Side-chain changes in a minibinder against a MOSC domain protein

The target is a MOSC domain-containing protein from Posidoniimonas.

Target sequence: MAAETSPRHLSRQELEGLLPDVTASPRAVGALQAIFVRPAENERRSVDHAELSQETGIVGDRWLTNHWQQLPNGASDPDTQVSIMNARILRAISGGDHEAMGLAGDNLIVDFDLSEDHLPAGSRLRIGGEVEIQISATPHTGCKKFVQRYGVEAQRFVNGDEGKRHHLRGLLGMIVSPGTIRVGDRVEKVA

Starting binder sequence: QLADLSLEKLRVYYAVNRRLLEYLRALRAQGQGDDAGSSEFEERYRRLQDYVKELEEEMRRHEQQ

In silico complex, binder last:
């Protein structure tokens, strides 16, 4: 009989203990470990590959028509087309459960150093052979739903000084070179 | 503000917002959606039209350089 499990919320001590592993994330060549899309409100789907389109973001994701990502003038903000989160922190706060990892809402889960020192705004990532994403200055922060899913200590951790320095909540980006990406693709900083 | 964007960024901003405009135009024409036809919707639609035009003009300026 299989037991139902939800991600156990980590203590502050457990979270702080994650930093050595997270900061050891690759800086030269990382890996795309998961792709999640949001096909509709309150839906998450894990996919093995995805098309990235400059017009719409990740194909199958509802980004383009999402009211919450509009500029003040009502236009869509391409600096928010794609969300990216470090695989080591997300897997740990999800208890290693792939479905629980999708609850974060982030699209691209990468085993790669996303820290401010390595990947400041304006930096450019290549994923696979074609796709390039420019890292946005738009902040990506833990919200009320993040607390519901991973706990208040996790939210405080990713929004705190270390969390911001290492971009533990994740990054937002704009697609500057379209194409198809696949789980397992290389992730590299190219500018 | 738009003048500060590179041509590369301007092209993405244009492509996204032209596609959004097409989506809203379809909703407007068919009366679909909760607020299609409202004064708020019409104002947002008009602002988006103006913004897409501004993007086109700024891209044209870059091409003249």
């Amino acid at each position: 009989m299989a037991a139902e499990t939800s991600p156990r919320h980590l203590s502050r001590q457990e979270l702080e203990g994650l930093l050595p592993d997270v900061t050891a994330s690759p800086r030269a060549v990382g890996a795309l470990q998961a792709i999640f899309v949001r096909p509709a409100e309150n839906e998450r789907r894990s996919v093995d590959h995805a098309e990235l389109s400059q017009e719409t973001g990740i194909v199958g994701d509802r980004w383009l028509t999402n009211h919450w990502q509009q500029l003040p003038n009502g236009a869509s903000d391409p600096d928010t087309q794609v969300s990216i989160m470090n695989a080591r922190i997300l897997r740990a706060i999800s208890g290693g459960d792939h479905e629980a990892m999708g609850l974060a809402g982030d699209n691209l889960i990468v085993d790669f150093d996303l820290s401010e020192d390595h990947l400041p705004a304006g930096s450019r990532l290549r994923i696979g052979g074609e796709v390039e994403i420019q890292i946005s200055a738009t902040p990506h922060t833990g919200c009320k739903k993040f607390v519901q899913r991973y706990g208040v200590e996790a939210q405080r951790f990713v929004n705190g000084d270390e969390g911001k320095r290492h971009h533990l909540r994740g990054l937002l980006g704009m697609i500057v070179s379209p194409g198809t990406i696949r789980v397992g693709d290389r992730v590299e900083k190219v500018a | 503000q738009l003048a500060d964007l590179s041509l590369e960024k301007l092209r993405v901003y244009y492509a996204v917002n032209r596609r959004l405009l097409e989506y809203l135009r379809a909703l407007r024409a068919q009366g679909q959606g909760d607020d299609a036809g409202s004064s708020e919707f019409e104002e947002r639609y008009r602002r988006l039209q103006d913004y897409v035009k501004e993007l086109e003009e700024e891209m044209r300026r870059h091409e003249q350089q």

All structures and effects described here come from computation, and none has been measured by experiment.

The first round makes the change Glu22→Arg, and the binder is predicted to bind about as readily as before. Neither side chain, at this position in the binder's first helix, keeps a steady contact with the target, which probably explains why reversing the charge matters so little. The starting design remains the incumbent.

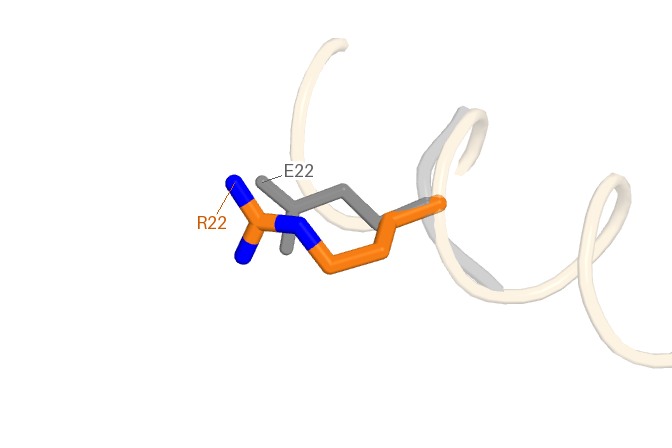
Glu22→Arg, with the old side chain gray and the new one orange; target residues, blue in the close-ups, are too distant to appear here. Each close-up shows one of several predicted models, with close polar atoms joined by dashes; a bond that most other predictions lack is treated as absent in the text.

Bearing Asn17→Ser + Arg19→His, the binder is predicted to bind far less strongly. In the first helix, Asn17 rests on the target's Ala75 and hydrogen-bonds to the Ser76 backbone, whereas the shorter serine only grazes that loop. His19 still meets the target's Glu55 and Thr56, but lacks arginine's salt bridge to Glu55 and its reach to Leu64. The binder's Leu48 and Tyr51 also leave Ala75. Either change could be responsible, and both are discarded.

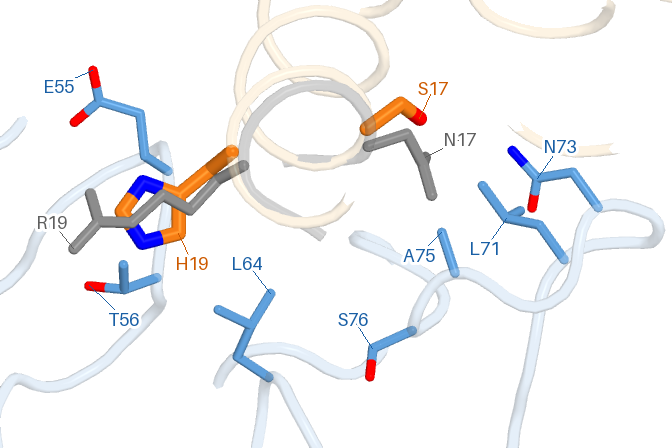
Asn17→Ser + Arg19→His, with the target's Glu55, Thr56, Leu64, Ala75 and Ser76.

Arg47→Ala makes predicted binding essentially no different. Arg47, in the second helix, only brushes the target's Pro72 and Asn73, so there seems little to lose by shortening it. Contacts appear elsewhere, from the binder's Leu24 to the target's Trp68 and from Arg44 to Gln69, without evident benefit. The incumbent stands.

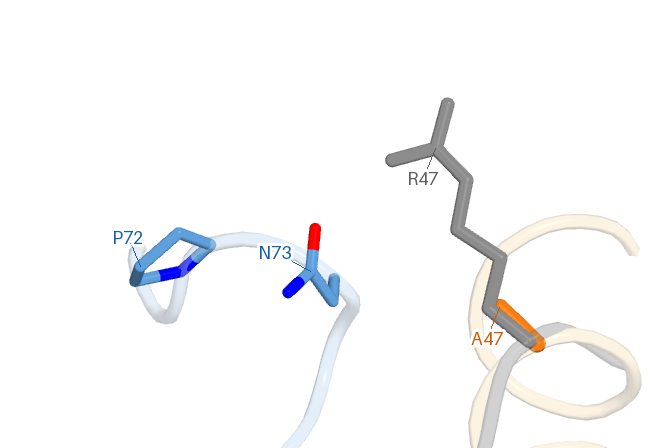
Arg47→Ala, with the target's Pro72 and Asn73.

With Leu20→Phe + Arg44→Lys, the modelled complex seems about as tightly bound. The phenylalanine, in the first helix, settles against the target's Leu64 and Ser76, which leucine only skims. In the second helix, lysine keeps arginine's positive charge and likewise stays at the fringe, near the target's Gln70. The pair is tolerated but is not adopted.

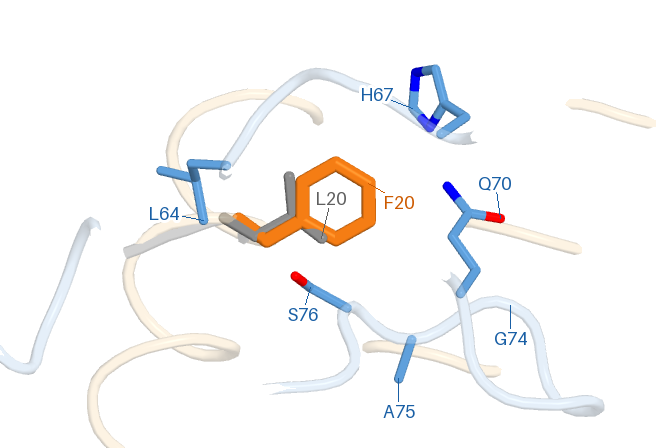
Leu20→Phe from this round's pair, with the target's Leu64, Gly74, Ala75 and Ser76.

Given Leu48→Ile, the binder is expected to bind the target more readily. Leu48 lies against the target's Ala75, and isoleucine, which branches closer to the backbone, covers Gly74 as well. Nearby in the second helix, Arg44 now rests on Gly74, and Arg47 hydrogen-bonds to the backbone of the target's Asn73. Glycine and alanine offer little side chain to grip, so the gain plausibly comes from a closer fit against the loop's main chain. This variant becomes the incumbent.

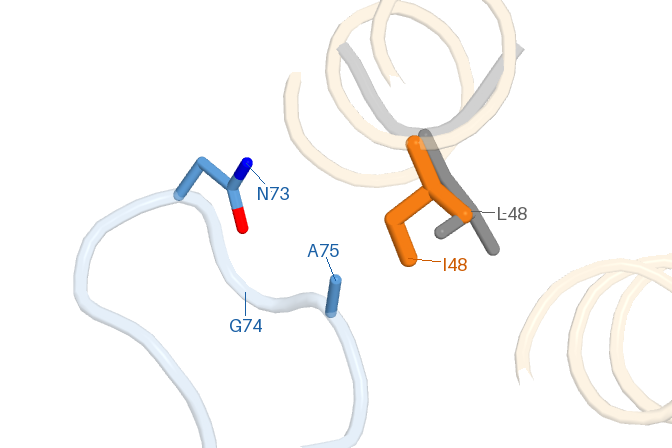
Leu48→Ile, with the target's Asn73, Gly74 and Ala75.

Bearing Leu20→Gly, the binder is predicted to bind less strongly. In the incumbent, Leu20 leans on the target's Ala75, while glycine makes only a glancing approach to Leu64. Removing the side chain gives up nonpolar contact, and glycine's flexibility may also weaken the helix. Leucine is retained.

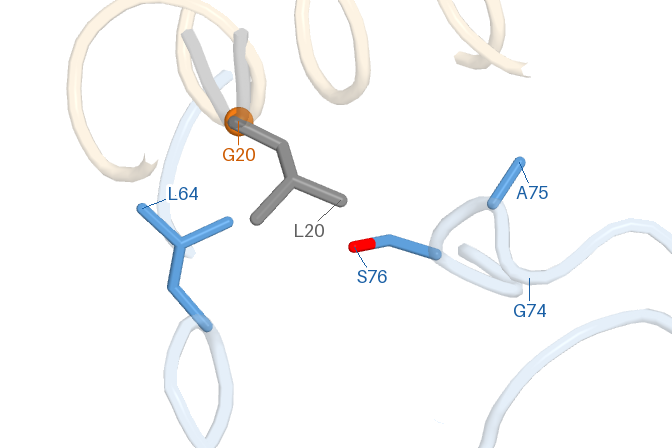
Leu20→Gly, with the target's Leu64, Gly74, Ala75 and Ser76.

Tyr23→Phe + Ile48→Phe makes computed binding much weaker. Phe23, in the first helix, meets the target's Thr65 just as tyrosine does, while Phe48 keeps Ala75 but loses Gly74. Other first-helix contacts lapse too: Val12 with the target's Gln54, Tyr13 with Met174 and Asn17 with Ala75. A ring at position 48 may be too bulky and shift the binder, although the missing hydroxyl at 23 cannot be excluded. Neither change is kept.

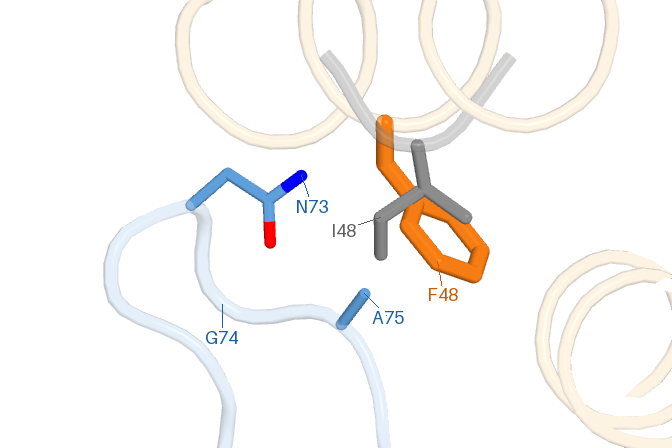
Ile48→Phe from this round's pair, with the target's Asn73, Gly74 and Ala75.

With Arg44→Gln, the modelled complex seems more loosely bound. In the incumbent, Arg44 lies against the target's Gly74 and hydrogen-bonds to its backbone. The shorter, neutral glutamine scarcely reaches it, and the bond from the binder's Arg47 to the target's Asn73 disappears too. Lysine was tolerated earlier, but it is also long and positive, and was tried before these bonds had formed. Arg44 stays.

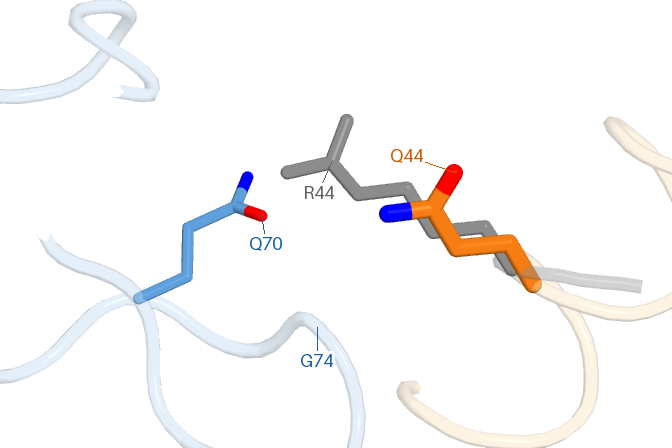
Arg44→Gln, with the target's Gln70 and Gly74.

Carrying Val16→Lys, the binder is predicted to bind far less readily. Val16, in the first helix, nestles among the target's Glu55, Trp63 and Pro78. The lysine variant cannot be placed reliably on the target, so its contacts are unknown. A long, charged side chain probably cannot fit this largely nonpolar site, even with a glutamate nearby. The incumbent is unchanged.

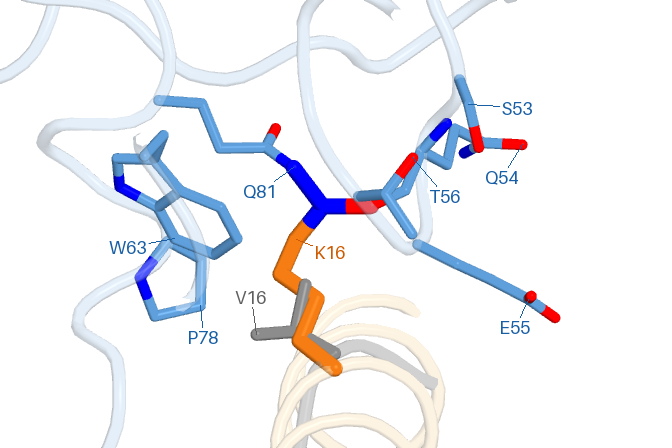
Val16→Lys, with the target's Glu55, Trp63, Pro78 and neighbouring residues.

Bearing Arg19→Ala + Ile48→Val, the binder is expected to bind much less strongly. Ala19 keeps contact with the target's Glu55 but not Thr56 or Leu64. Valine, one carbon smaller than isoleucine, loses Gly74 and Ala75 and only brushes Asn73. The first helix appears to shift: Tyr13 gives up its hydrogen bond to the target's Asp79 and meets Leu71, Asn17 bonds to Asn73, and Val12 leaves Pro78. This round cannot apportion the loss, and the pair is dropped.

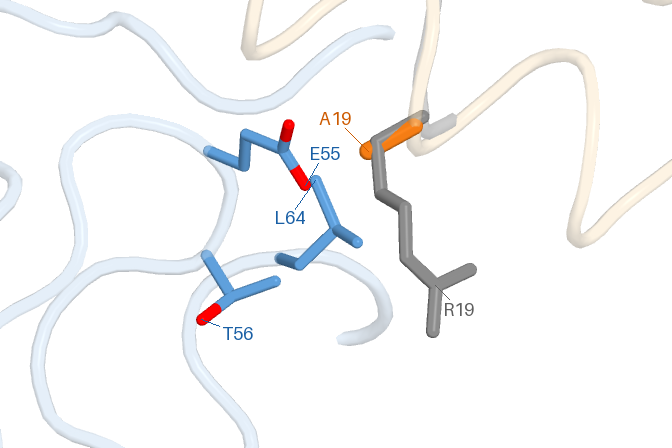
Arg19→Ala from this round's pair, with the target's Glu55, Thr56 and Leu64.

Tyr51→Thr makes predicted binding far weaker. The tyrosine, in the second helix, lies across the target's Leu71 and Ala75. Threonine trades this for a hydrogen bond to Asn73, while the binder's Arg47 loses its bond to that residue and Val16 leaves the target's Pro78. A small polar group seems a poor substitute for a broad aromatic surface, and Tyr51 is kept.

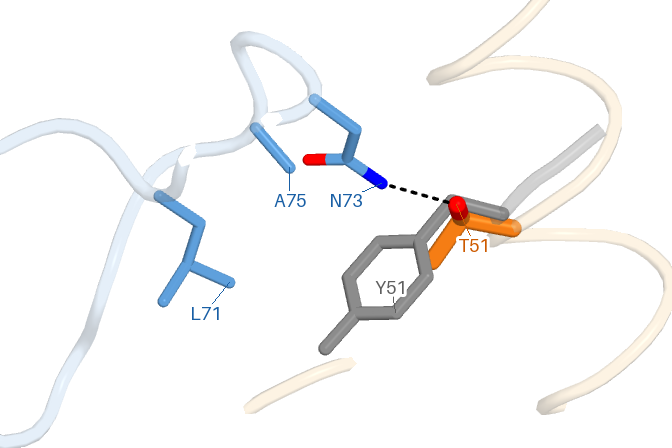
Tyr51→Thr, with the target's Leu71, Asn73 and Ala75.

With Tyr13→Glu + Asn17→Ile, the modelled complex seems far more loosely bound, and no dependable binding arrangement emerges. Tyr13, in the first helix, normally covers the target's Pro78 and Met174 and hydrogen-bonds to Asp79. Glutamate would remove the ring and bring a negative charge toward that aspartate, while isoleucine cannot make Asn17's side-chain bond to the target's Ser76 backbone. Either could explain the result, and the incumbent stands.

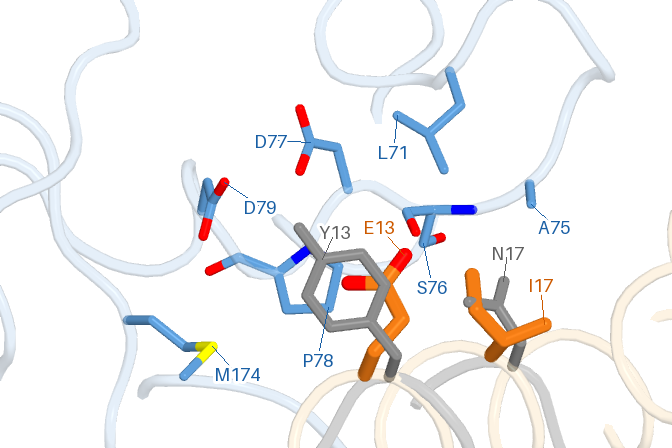
Tyr13→Glu + Asn17→Ile laid onto the incumbent's pose, with the target's Ala75, Ser76, Pro78, Asp79 and Met174.

Given Tyr51→Lys, the binder is predicted to bind much less readily. Lysine loses the target's Leu71 and hardly meets Ala75. Although the binder's Leu20 gains contact with the target's Leu64, Tyr13 parts from Asp79 and Met174, and Val16 from Pro78. Taken with threonine, this suggests that the ring at 51 helps seat the whole binder and that length cannot replace it. Tyrosine stays.

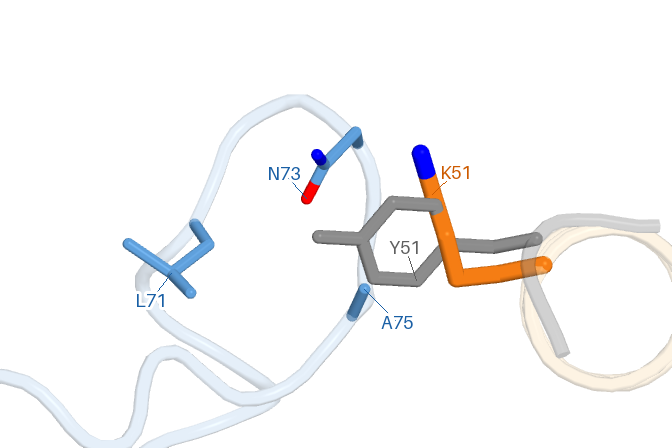
Tyr51→Lys, with the target's Leu71, Asn73 and Ala75.

Bearing Val16→Ala + His62→Lys, the binder is predicted to bind more strongly. Alanine keeps the target's Trp63 but gives up Glu55 and Pro78, and the neighbouring binder residue Asn17 now nestles against the target's Ser76. Position 62, late in the second helix, has no lasting target contact in either form. A small, helix-favouring residue at 16 may let the binder sit closer, consistent with lysine's poor showing there, but neither change is tested alone. Both enter the new incumbent.

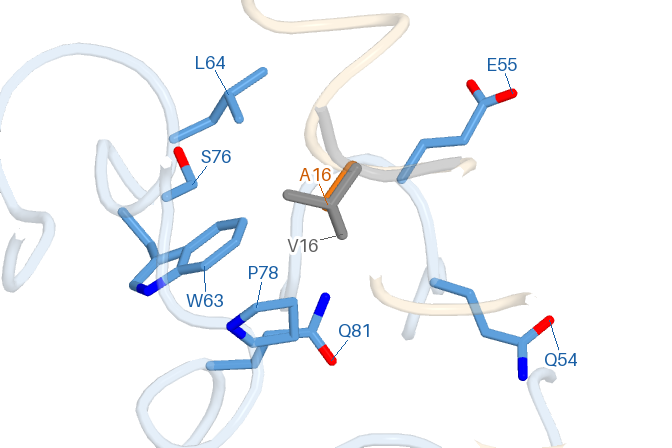
Val16→Ala from this round's pair, with the target's Glu55, Trp63, Ser76 and Pro78.

Arg19→Ala, now by itself, makes computed binding about the same. Alanine still touches the target's Glu55 but forfeits the salt bridge and the contacts with Thr56 and Leu64, so these appear dispensable. That points toward Ser17 and Val48 as the costlier changes in the earlier pairs involving position 19, although the backgrounds differ and histidine need not behave like alanine. The incumbent keeps Arg19.

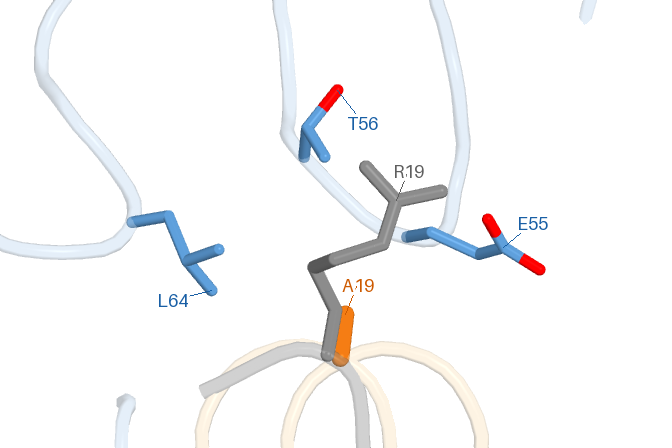
Arg19→Ala, with the target's Glu55, Thr56 and Leu64.

With Leu20→Tyr + Leu21→Ala, the modelled complex seems more loosely bound. Tyr20 keeps leucine's contacts with the target's Leu64 and Ala75 but loses Ser76. The binder's Asn17 swaps its hold on Ser76 for a hydrogen bond to the target's Asn73, and Val12 leaves Pro78. Phenylalanine was tolerated at 20 in an earlier background, so ring size alone is an inadequate explanation. The hydroxyl may matter, or Leu21, which has no steady target contact, may support the binder's own fold. The pair is not adopted.

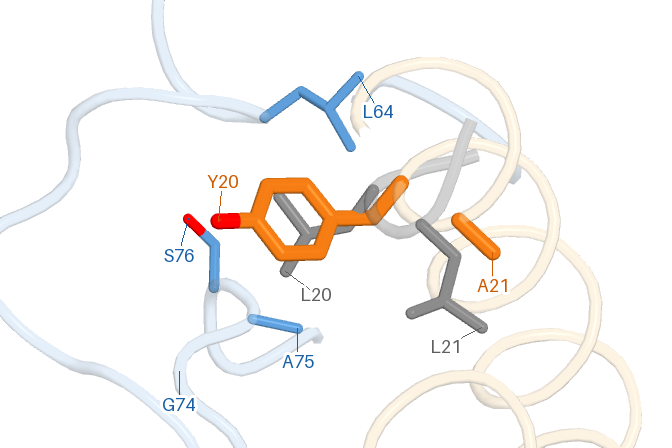
Leu20→Tyr + Leu21→Ala, with the target's Leu64, Gly74, Ala75 and Ser76.

The best design overall therefore carries Val16→Ala + Leu48→Ile + His62→Lys. It is predicted to bind far more strongly than the starting design, and its interface is modelled with confidence.

Final binder sequence: QLADLSLEKLRVYYAANRRLLEYLRALRAQGQGDDAGSSEFEERYRRIQDYVKELEEEMRRKEQQ

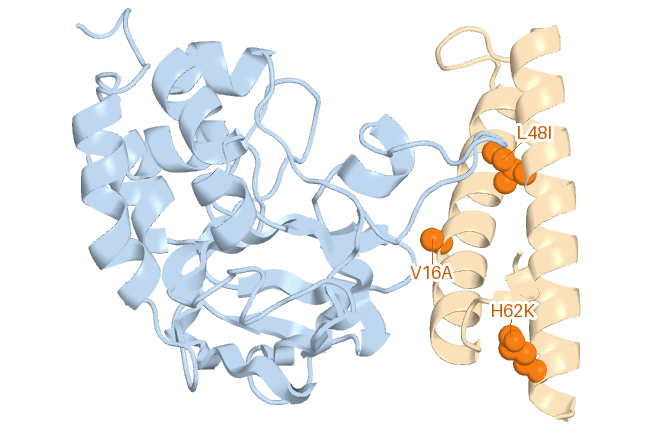
The final complex, with the target pale blue, the binder pale orange and the side chains that differ from the start as orange spheres.

The predictions favor a binder fitted closely to the target's loop from Leu71 to Asp79. On the second helix, they favor isoleucine at 48 against Gly74 and Ala75, tyrosine at 51 across Leu71 and Ala75, and a long hydrogen-bond donor, arginine, at 44. Arg47 also bonds to the loop's backbone, though it was dispensable before that bond formed.

On the first helix, they favor a small nonpolar residue at 16 facing the target's Trp63, and leucine at 20 against Leu64 and the loop. Tyr13, covering Pro78 and Met174 and bonding to Asp77 and Asp79, and Asn17, bonding to the Ser76 backbone, appear worth keeping, though both were changed only in pairs. Salt bridges from the binder's Glu8 to the target's Arg124 and from Lys9 to Asp79 complete the interface, along with packing by Val12, Ala15 and Tyr23, but their individual worth is untested. Positions 19 and 22 show some freedom.

The predictions disfavor lysine at 16, glycine at 20, glutamine at 44 and threonine or lysine in place of the ring at 51. With less certainty, they also argue against a side chain either larger or smaller than isoleucine at 48.